Substitutions in a minibinder against a Limosilactobacillus reuteri protein

The target is an N-acetylmuramoyl-L-alanine amidase family protein from Limosilactobacillus reuteri.

Target sequence, possibly a single domain: MFGHDGRIVTKVYQWAGTYYYFDPTTYLKVTNKWIDNKYFGPAGQQAISRFERLDNKYYYFDANGAVLNIHDQFKNIDNHTYYFGADGACYTSQFLNKDGKQYYFDNDGIMLTDQEKIIDGKFYHFNVNGEAIQVNDPSEI

Starting minibinder sequence: QKKKKKKKKKKIKALKELLKIYERFFKMLKRRLKKNKGGDKKKIKAMMEKIKENMIKVKKMIKKLQ

Co-folded model of the target and the binder:
Amino acid sequence: MFGHDGRIVTKVYQWAGTYYYFDPTTYLKVTNKWIDNKYFGPAGQQAISRFERLDNKYYYFDANGAVLNIHDQFKNIDNHTYYFGADGACYTSQFLNKDGKQYYFDNDGIMLTDQEKIIDGKFYHFNVNGEAIQVNDPSEI
Amino acid sequence: QKKKKKKKKKKIKALKELLKIYERFFKMLKRRLKKNKGGDKKKIKAMMEKIKENMIKVKKMIKKLQ
Repeated sequence: MFGHDGRIVTKVYQWAGTYYYFDPTTYLKVTNKWIDNKYFGPAGQQAISRFERLDNKYYYFDANGAVLNIHDQFKNIDNHTYYFGADGACYTSQFLNKDGKQYYFDNDGIMLTDQEKIIDGKFYHFNVNGEAIQVNDPSEI
Repeated sequence: QKKKKKKKKKKIKALKELLKIYERFFKMLKRRLKKNKGGDKKKIKAMMEKIKENMIKVKKMIKKLQ
């Protein structure tokens, strides 16, 4: 497979605004595969500035196409708050207990804020900082 | 005497906010009840009844403090 100047395209290649990787041995486009800290999807498109669901885990790839490699911390991405766990994947559809406070992340990994939710049959209120309060008994007020 | 009045006002405000939260939960459950496909109706109705009981409690607590 050759680029504009007749050279073999064996590395990351930009084509029509999308980045691709071609195996230097087989010359085939890489699909559904990690190359170092970068991911190439089903059509060979590199994951850039977006989330990907891979093997039931939720990862973010930065503007350089590198998977965001942070652990056990919150991160703001596109005006939403996410939490990256010990394995570098985002929390989705799950609670976080941290520093005596409780948080919840929806199926898209977004922290719930300033709203009410029924989760597992229990009533929660999330304040503007995402801190959850169970609101099951008014006598606790 | 001023300290008691401030504490009472803060408690009334918190109870009114809690009542608004319960009202939102009740509406949410009412919507779920309309869209229910089967076996969840009994569970939804039980949660709605618990919310009703708590709303009654809050209203009584507010009235007692006023």

Every structure and every verdict on binding here comes from a computed prediction, not a measurement.

What does N54W do? In the binder's second helix, N54 hydrogen bonds to the backbone of target N136 and rests against P138.

Prediction: The modelled interface improves greatly, and this variant becomes the running best. W54 spreads across target F123, V135, N136, D137 and P138, so its broad ring probably buries surface that asparagine leaves open. Among other shifts, binder Y22 moves its hydrogen bond from the backbone of target V135 to that of N136, and binder R24 gains one to the backbone of target D114.

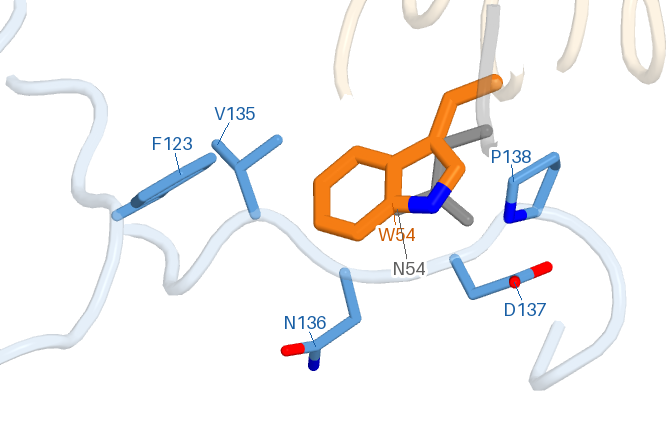
N54W, with the old side chain in gray, the new one in orange, and target F123, V135, N136, D137 and P138 in blue. The close-ups each come from a single predicted structure, whose polar contacts are dashed; a bond that most other predictions lack is treated as absent in the text.

How does W54Y+K57E+M61L fare? All three binder residues touch target P138, with W54 also reaching F123 and K57 forming a salt bridge with target D137.

Prediction: The variant comes out far behind, and the binder cannot be placed reliably. A smaller ring at 54 and a negative charge near target D137 are both plausible causes, but their effects cannot be separated from that of M61L.

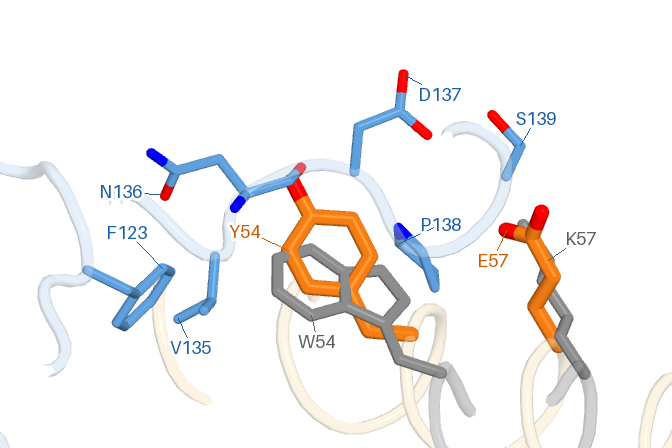
W54Y+K57E beside target F123 and the stretch from V135 to S139.

What about L18V? Binder L18, in the first helix, lies against target P138 and I141.

Prediction: The substitution is neutral in the model and is not kept. V18 holds on to target I141 but loses P138, while binder L15 picks up contact with I141, which may offset the shorter side chain.

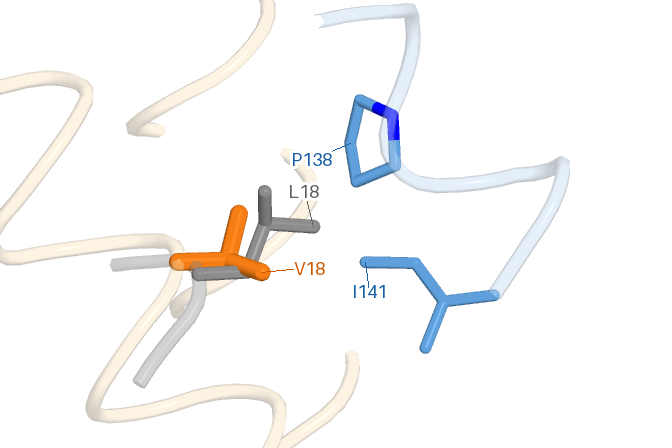
L18V with target P138 and I141.

What happens with L15I+F25Y+M47V? Binder L15 only grazes target I141, and binder M47 meets target I118 and F123. F25, in the binder's first helix, nestles among target strand residues E116, K117, I118 and F123, along with Y124 and V135.

Prediction: The modelled interface deteriorates sharply, leaving no trustworthy arrangement of the complex. F25Y is a natural suspect because it alters such an enclosed position, though this variant alone cannot assign blame.

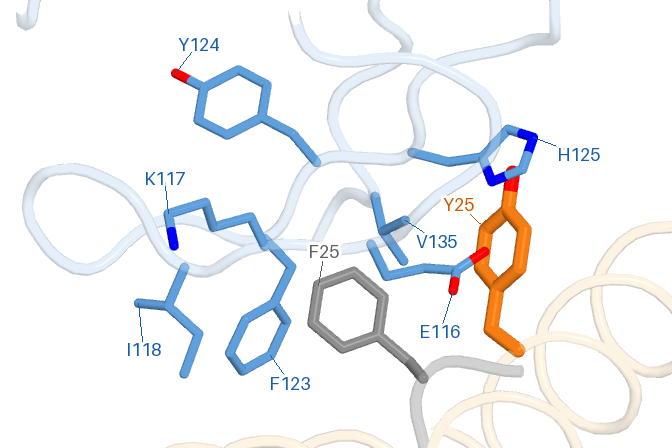
F25Y among target residues including E116, I118, F123 and V135.

How does F25S compare with the running best? It replaces the binder ring that covers target I118, F123 and their neighbours with a small polar side chain.

Prediction: Serine is predicted to be strongly deleterious, and no dependable binding geometry emerges. It probably leaves a gap over a patch that favors nonpolar contact.

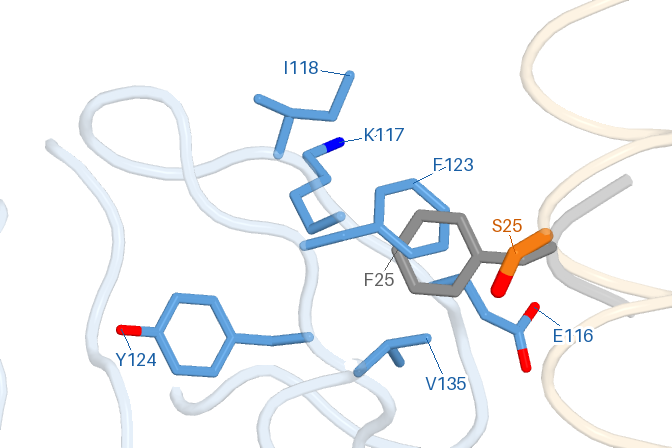
F25S with target E116, K117, I118, F123, Y124 and V135.

And F25Y by itself? This adds a hydroxyl to the same binder ring, which sits against the target strands around I118 and F123.

Prediction: Tyrosine falls far behind, again without a reliable placement. This substitution is therefore enough to account for the earlier L15I+F25Y+M47V result. The hydroxyl may crowd the site or be buried without a hydrogen bond partner.

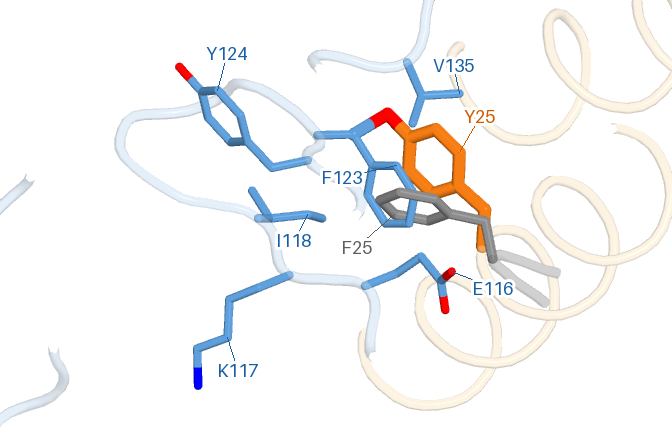
F25Y with target E116, K117, I118, F123, Y124 and V135.

What does L29F change? Binder L29, a helical turn beyond F25, makes only glancing contact with target I118.

Prediction: The variant comes out about level, so L29 stays. F29 reaches target I118 and F123, but binder F25 loses target K117 and binder W54 loses target V135. The gains and losses may simply cancel.

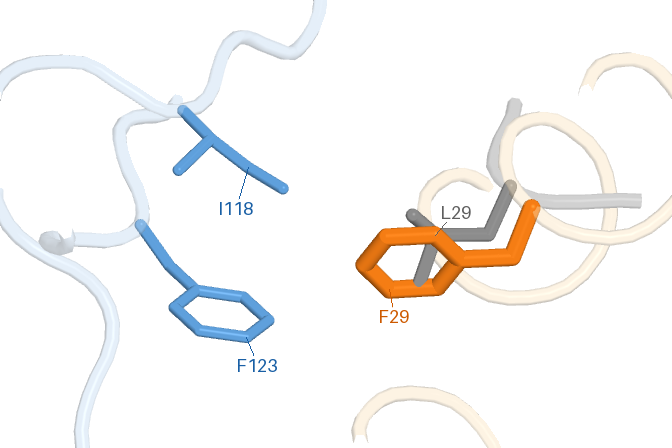
L29F next to target I118 and F123.

Where does I21F+Y22S+M28F land? In the binder's first helix, I21 touches target H125 and V135, and M28 touches target I118. Binder Y22 lies against target V135 and P138 while hydrogen bonding to the N136 backbone.

Prediction: It lands far behind the running best, with the binder's position uncertain. Serine is probably too short to preserve the tyrosine's interactions, and the added rings may crowd the interface, but no substitution is isolated here.

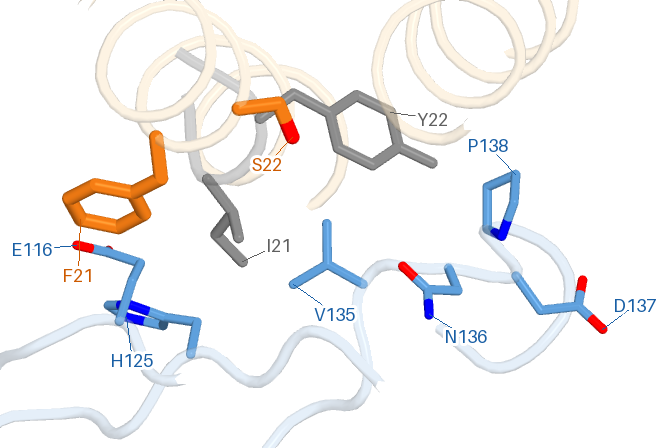
I21F+Y22S near target residues including H125, V135, N136 and P138.

What is the effect of W54F? The binder's tryptophan spans target F123 and the segment from V135 to P138.

Prediction: The modelled interface deteriorates, and W54 is retained. F54 still meets target N136, D137 and P138 but misses F123 and V135. Binder R24 also loses its hydrogen bond and salt bridge to target D114, although binder L29 gains target I118. The smaller ring seems unable to bridge the strand and the loop.

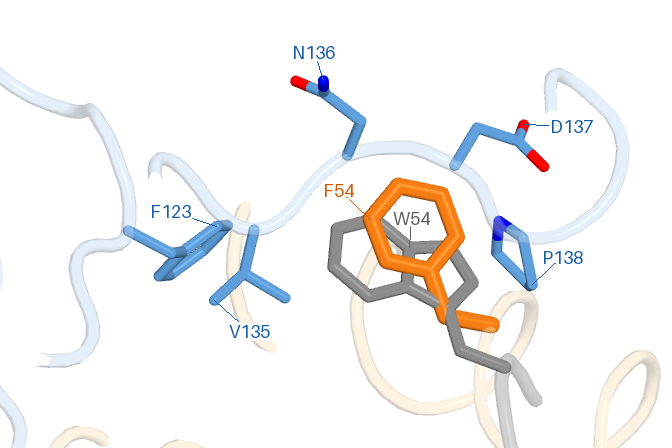
W54F with target F123, V135, N136, D137 and P138.

How does M47Q turn out? Binder M47 sits in the second helix against target I118 and F123.

Prediction: Glutamine is predicted to be beneficial and joins N54W in the running best. Q47 touches the same target residues, and binder L15 gains contact with target I141. These contacts do not clearly explain the improvement, though a polar amide may suit a partly exposed position.

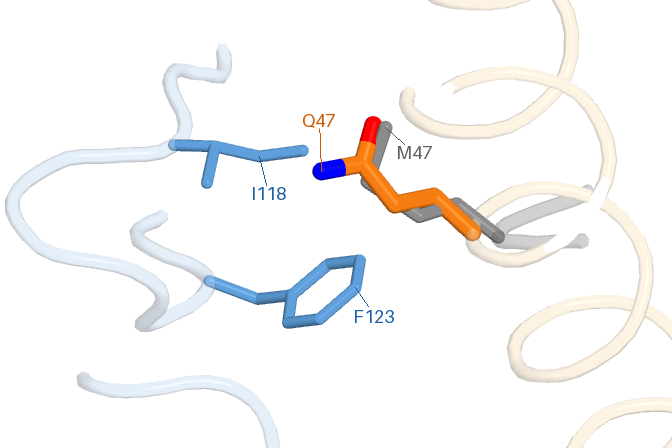
M47Q beside target I118 and F123.

What comes of L15V+L18F+Y22W? Binder L15 and L18 both touch target I141, with L18 also meeting P138. Binder Y22 contacts target V135 and P138 and hydrogen bonds to the N136 backbone.

Prediction: The combination is strongly deleterious in the model, which finds no convincing way to seat the binder. Larger rings may not fit along this stretch, and tryptophan lacks the tyrosine hydroxyl. The individual contributions remain unknown.

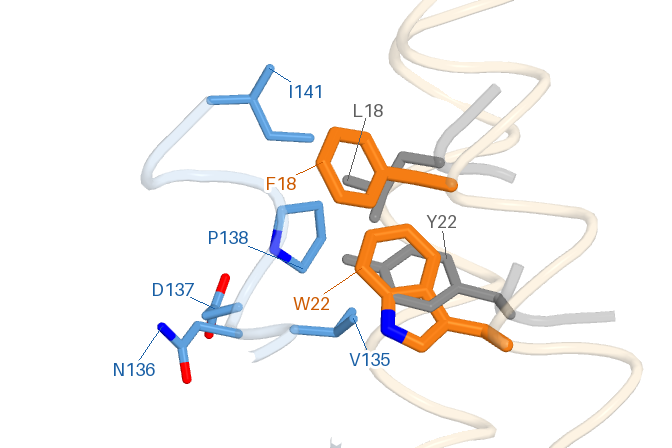
L18F+Y22W with target V135, N136, D137, P138 and I141.

Does I51L make a difference? I51, in the binder's second helix, leans on target F123.

Prediction: Leucine comes out behind and is dropped. L51 still touches target F123, so the contacts offer no explanation. Its different branching may fit less well among the surrounding side chains of this particular design.

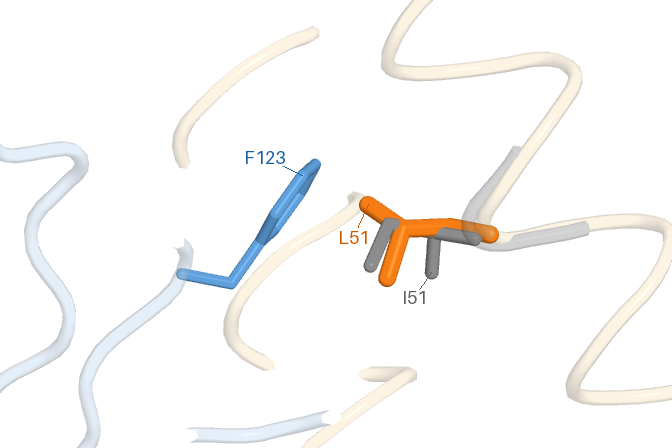
I51L next to target F123.

What about K45R? Binder K45 lies in the second helix and has no consistent contact with the target.

Prediction: The modelled interface is essentially unchanged, and K45 stays. Arginine makes no lasting contact either, so keeping a positive charge at an unengaged position presumably changes little.

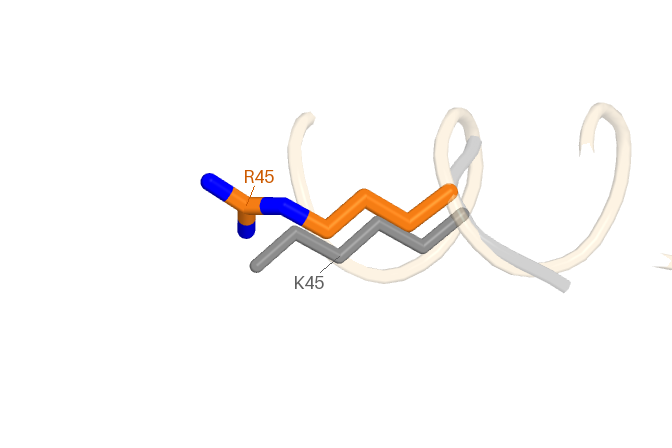
K45R, with no target residue near enough to be drawn.

How does F25Y+M28H+W54M perform? Binder F25 occupies the patch around target I118 and F123, binder M28 currently touches target E116, and binder W54 reaches from target F123 to P138.

Prediction: The variant trails by a wide margin and has no well-defined bound position. It includes F25Y, already strongly deleterious alone in the prediction, and removing the tryptophan ring may add to the cost. The role of M28H is unresolved.

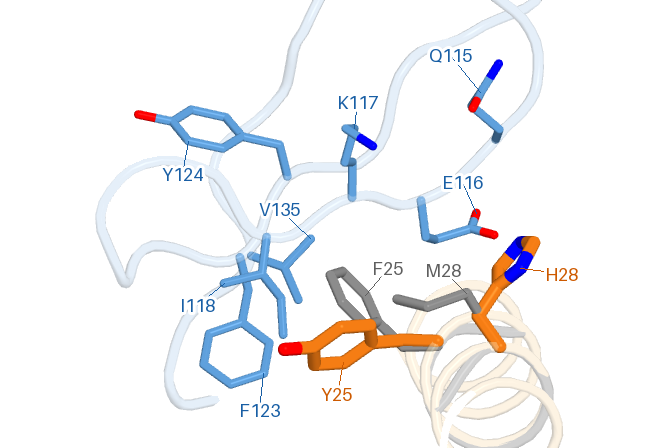
F25Y+M28H, laid onto the earlier design's pose, near target residues including E116, I118 and F123.

What happens with F25L+K42R+V58A? Binder F25 contacts target E116, K117, I118, F123, Y124 and V135. In the binder's second helix, K42 has no stable target partner and V58 touches target P138.

Prediction: The modelled interface improves, and all three substitutions enter the running best. L25 touches just target E116 and F123, A58 keeps P138, and R42 remains unengaged. Binder A14 takes over from L15 at target I141, binder M28 takes over from Q47 at target I118, and binder K50 loses target F123.

The smaller side chains may let the helices settle differently, but no single substitution can claim the gain. Unlike serine and tyrosine, leucine has a wholly nonpolar side chain, which suggests that this property matters more at position 25 than an aromatic ring does.

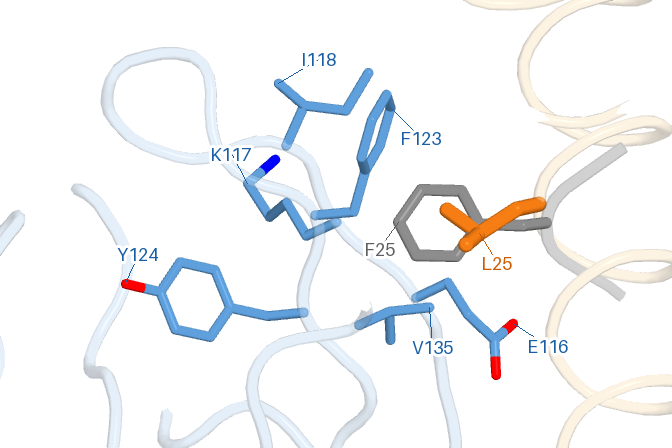
F25L with target E116, K117, I118, F123, Y124 and V135.

How does I51L behave in this new background? Binder I51 still rests against target F123.

Prediction: This time it is predicted to be neutral, and I51 is retained. L51 keeps the F123 contact, and binder I21, L29 and R32 gain target E116, F123 and I118, respectively. Binder R24 loses its hydrogen bond and salt bridge to target D114, perhaps balancing those gains. The cost of I51L appears to depend on its neighbours.

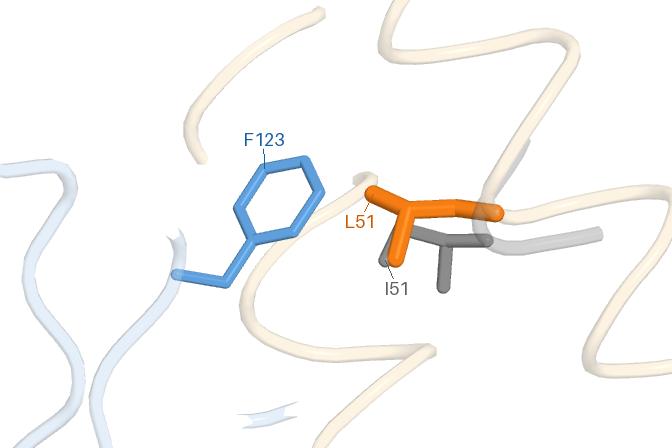
I51L beside target F123.

What does A46G do? Binder A46, in the second helix, makes no persistent contact with the target.

Prediction: The variant roughly ties with the running best and is not carried forward. G46 does not engage the target either. Glycine tends to destabilize helices, but no clear penalty appears here.

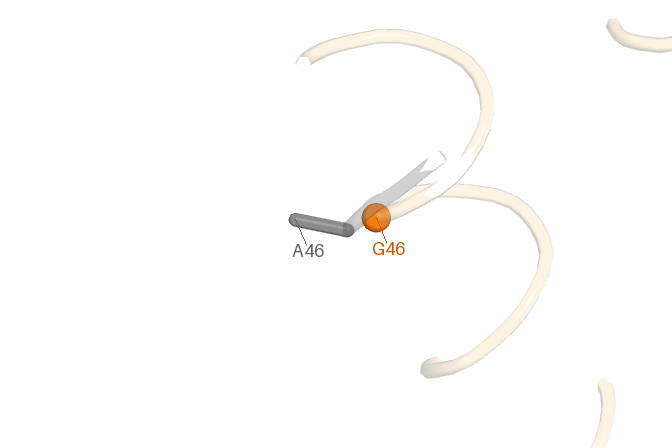
A46G, with no target residue close enough to show.

The best design overall carries F25L+K42R+M47Q+W54 in place of N54, together with V58A. It comes out far ahead of the start in the prediction, and its interface is modelled with confidence.

Final sequence: QKKKKKKKKKKIKALKELLKIYERLFKMLKRRLKKNKGGDKRKIKAQMEKIKEWMIKAKKMIKKLQ

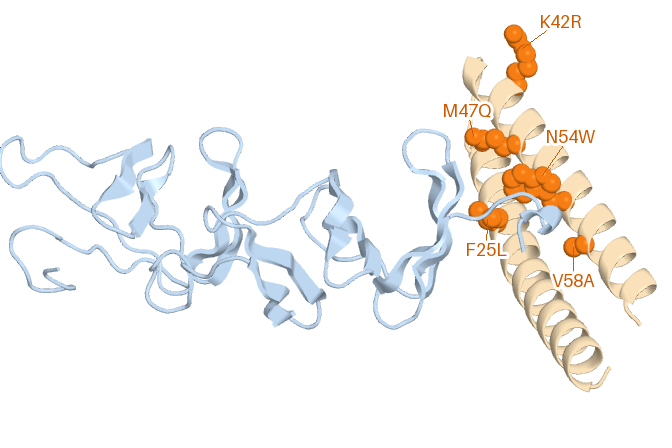
The whole final complex, with the target in pale blue, the binder in pale orange and the side chains that differ from the start as orange spheres.

The predictions favor a binder that covers the target's nonpolar surface, from I118 and F123 on the strands through V135 to P138 and I141. At binder position 54 they prefer tryptophan, which links target F123 to the N136 to P138 segment where asparagine and phenylalanine fall short. At binder position 25 they favor a nonpolar side chain, either phenylalanine or, alongside K42R+V58A, leucine. Serine and tyrosine are the ones to avoid there.

Around these positions, the best model uses binder A14, L18, I21, M28, L29, I51, A58 and M61 for nonpolar contact, with some latitude at 18 and 29, and glutamine is preferred to methionine at 47. Binder Y22 hydrogen bonds to the target N136 backbone, binder R24 pairs with target D114 and E116, and binder K57 pairs with target D137. None of those three is tested alone, but every combination that replaces Y22 or reverses the charge at 57 comes out far behind. The predictions thus favor keeping that tyrosine, with positive side chains facing the target's acidic residues around a nonpolar core.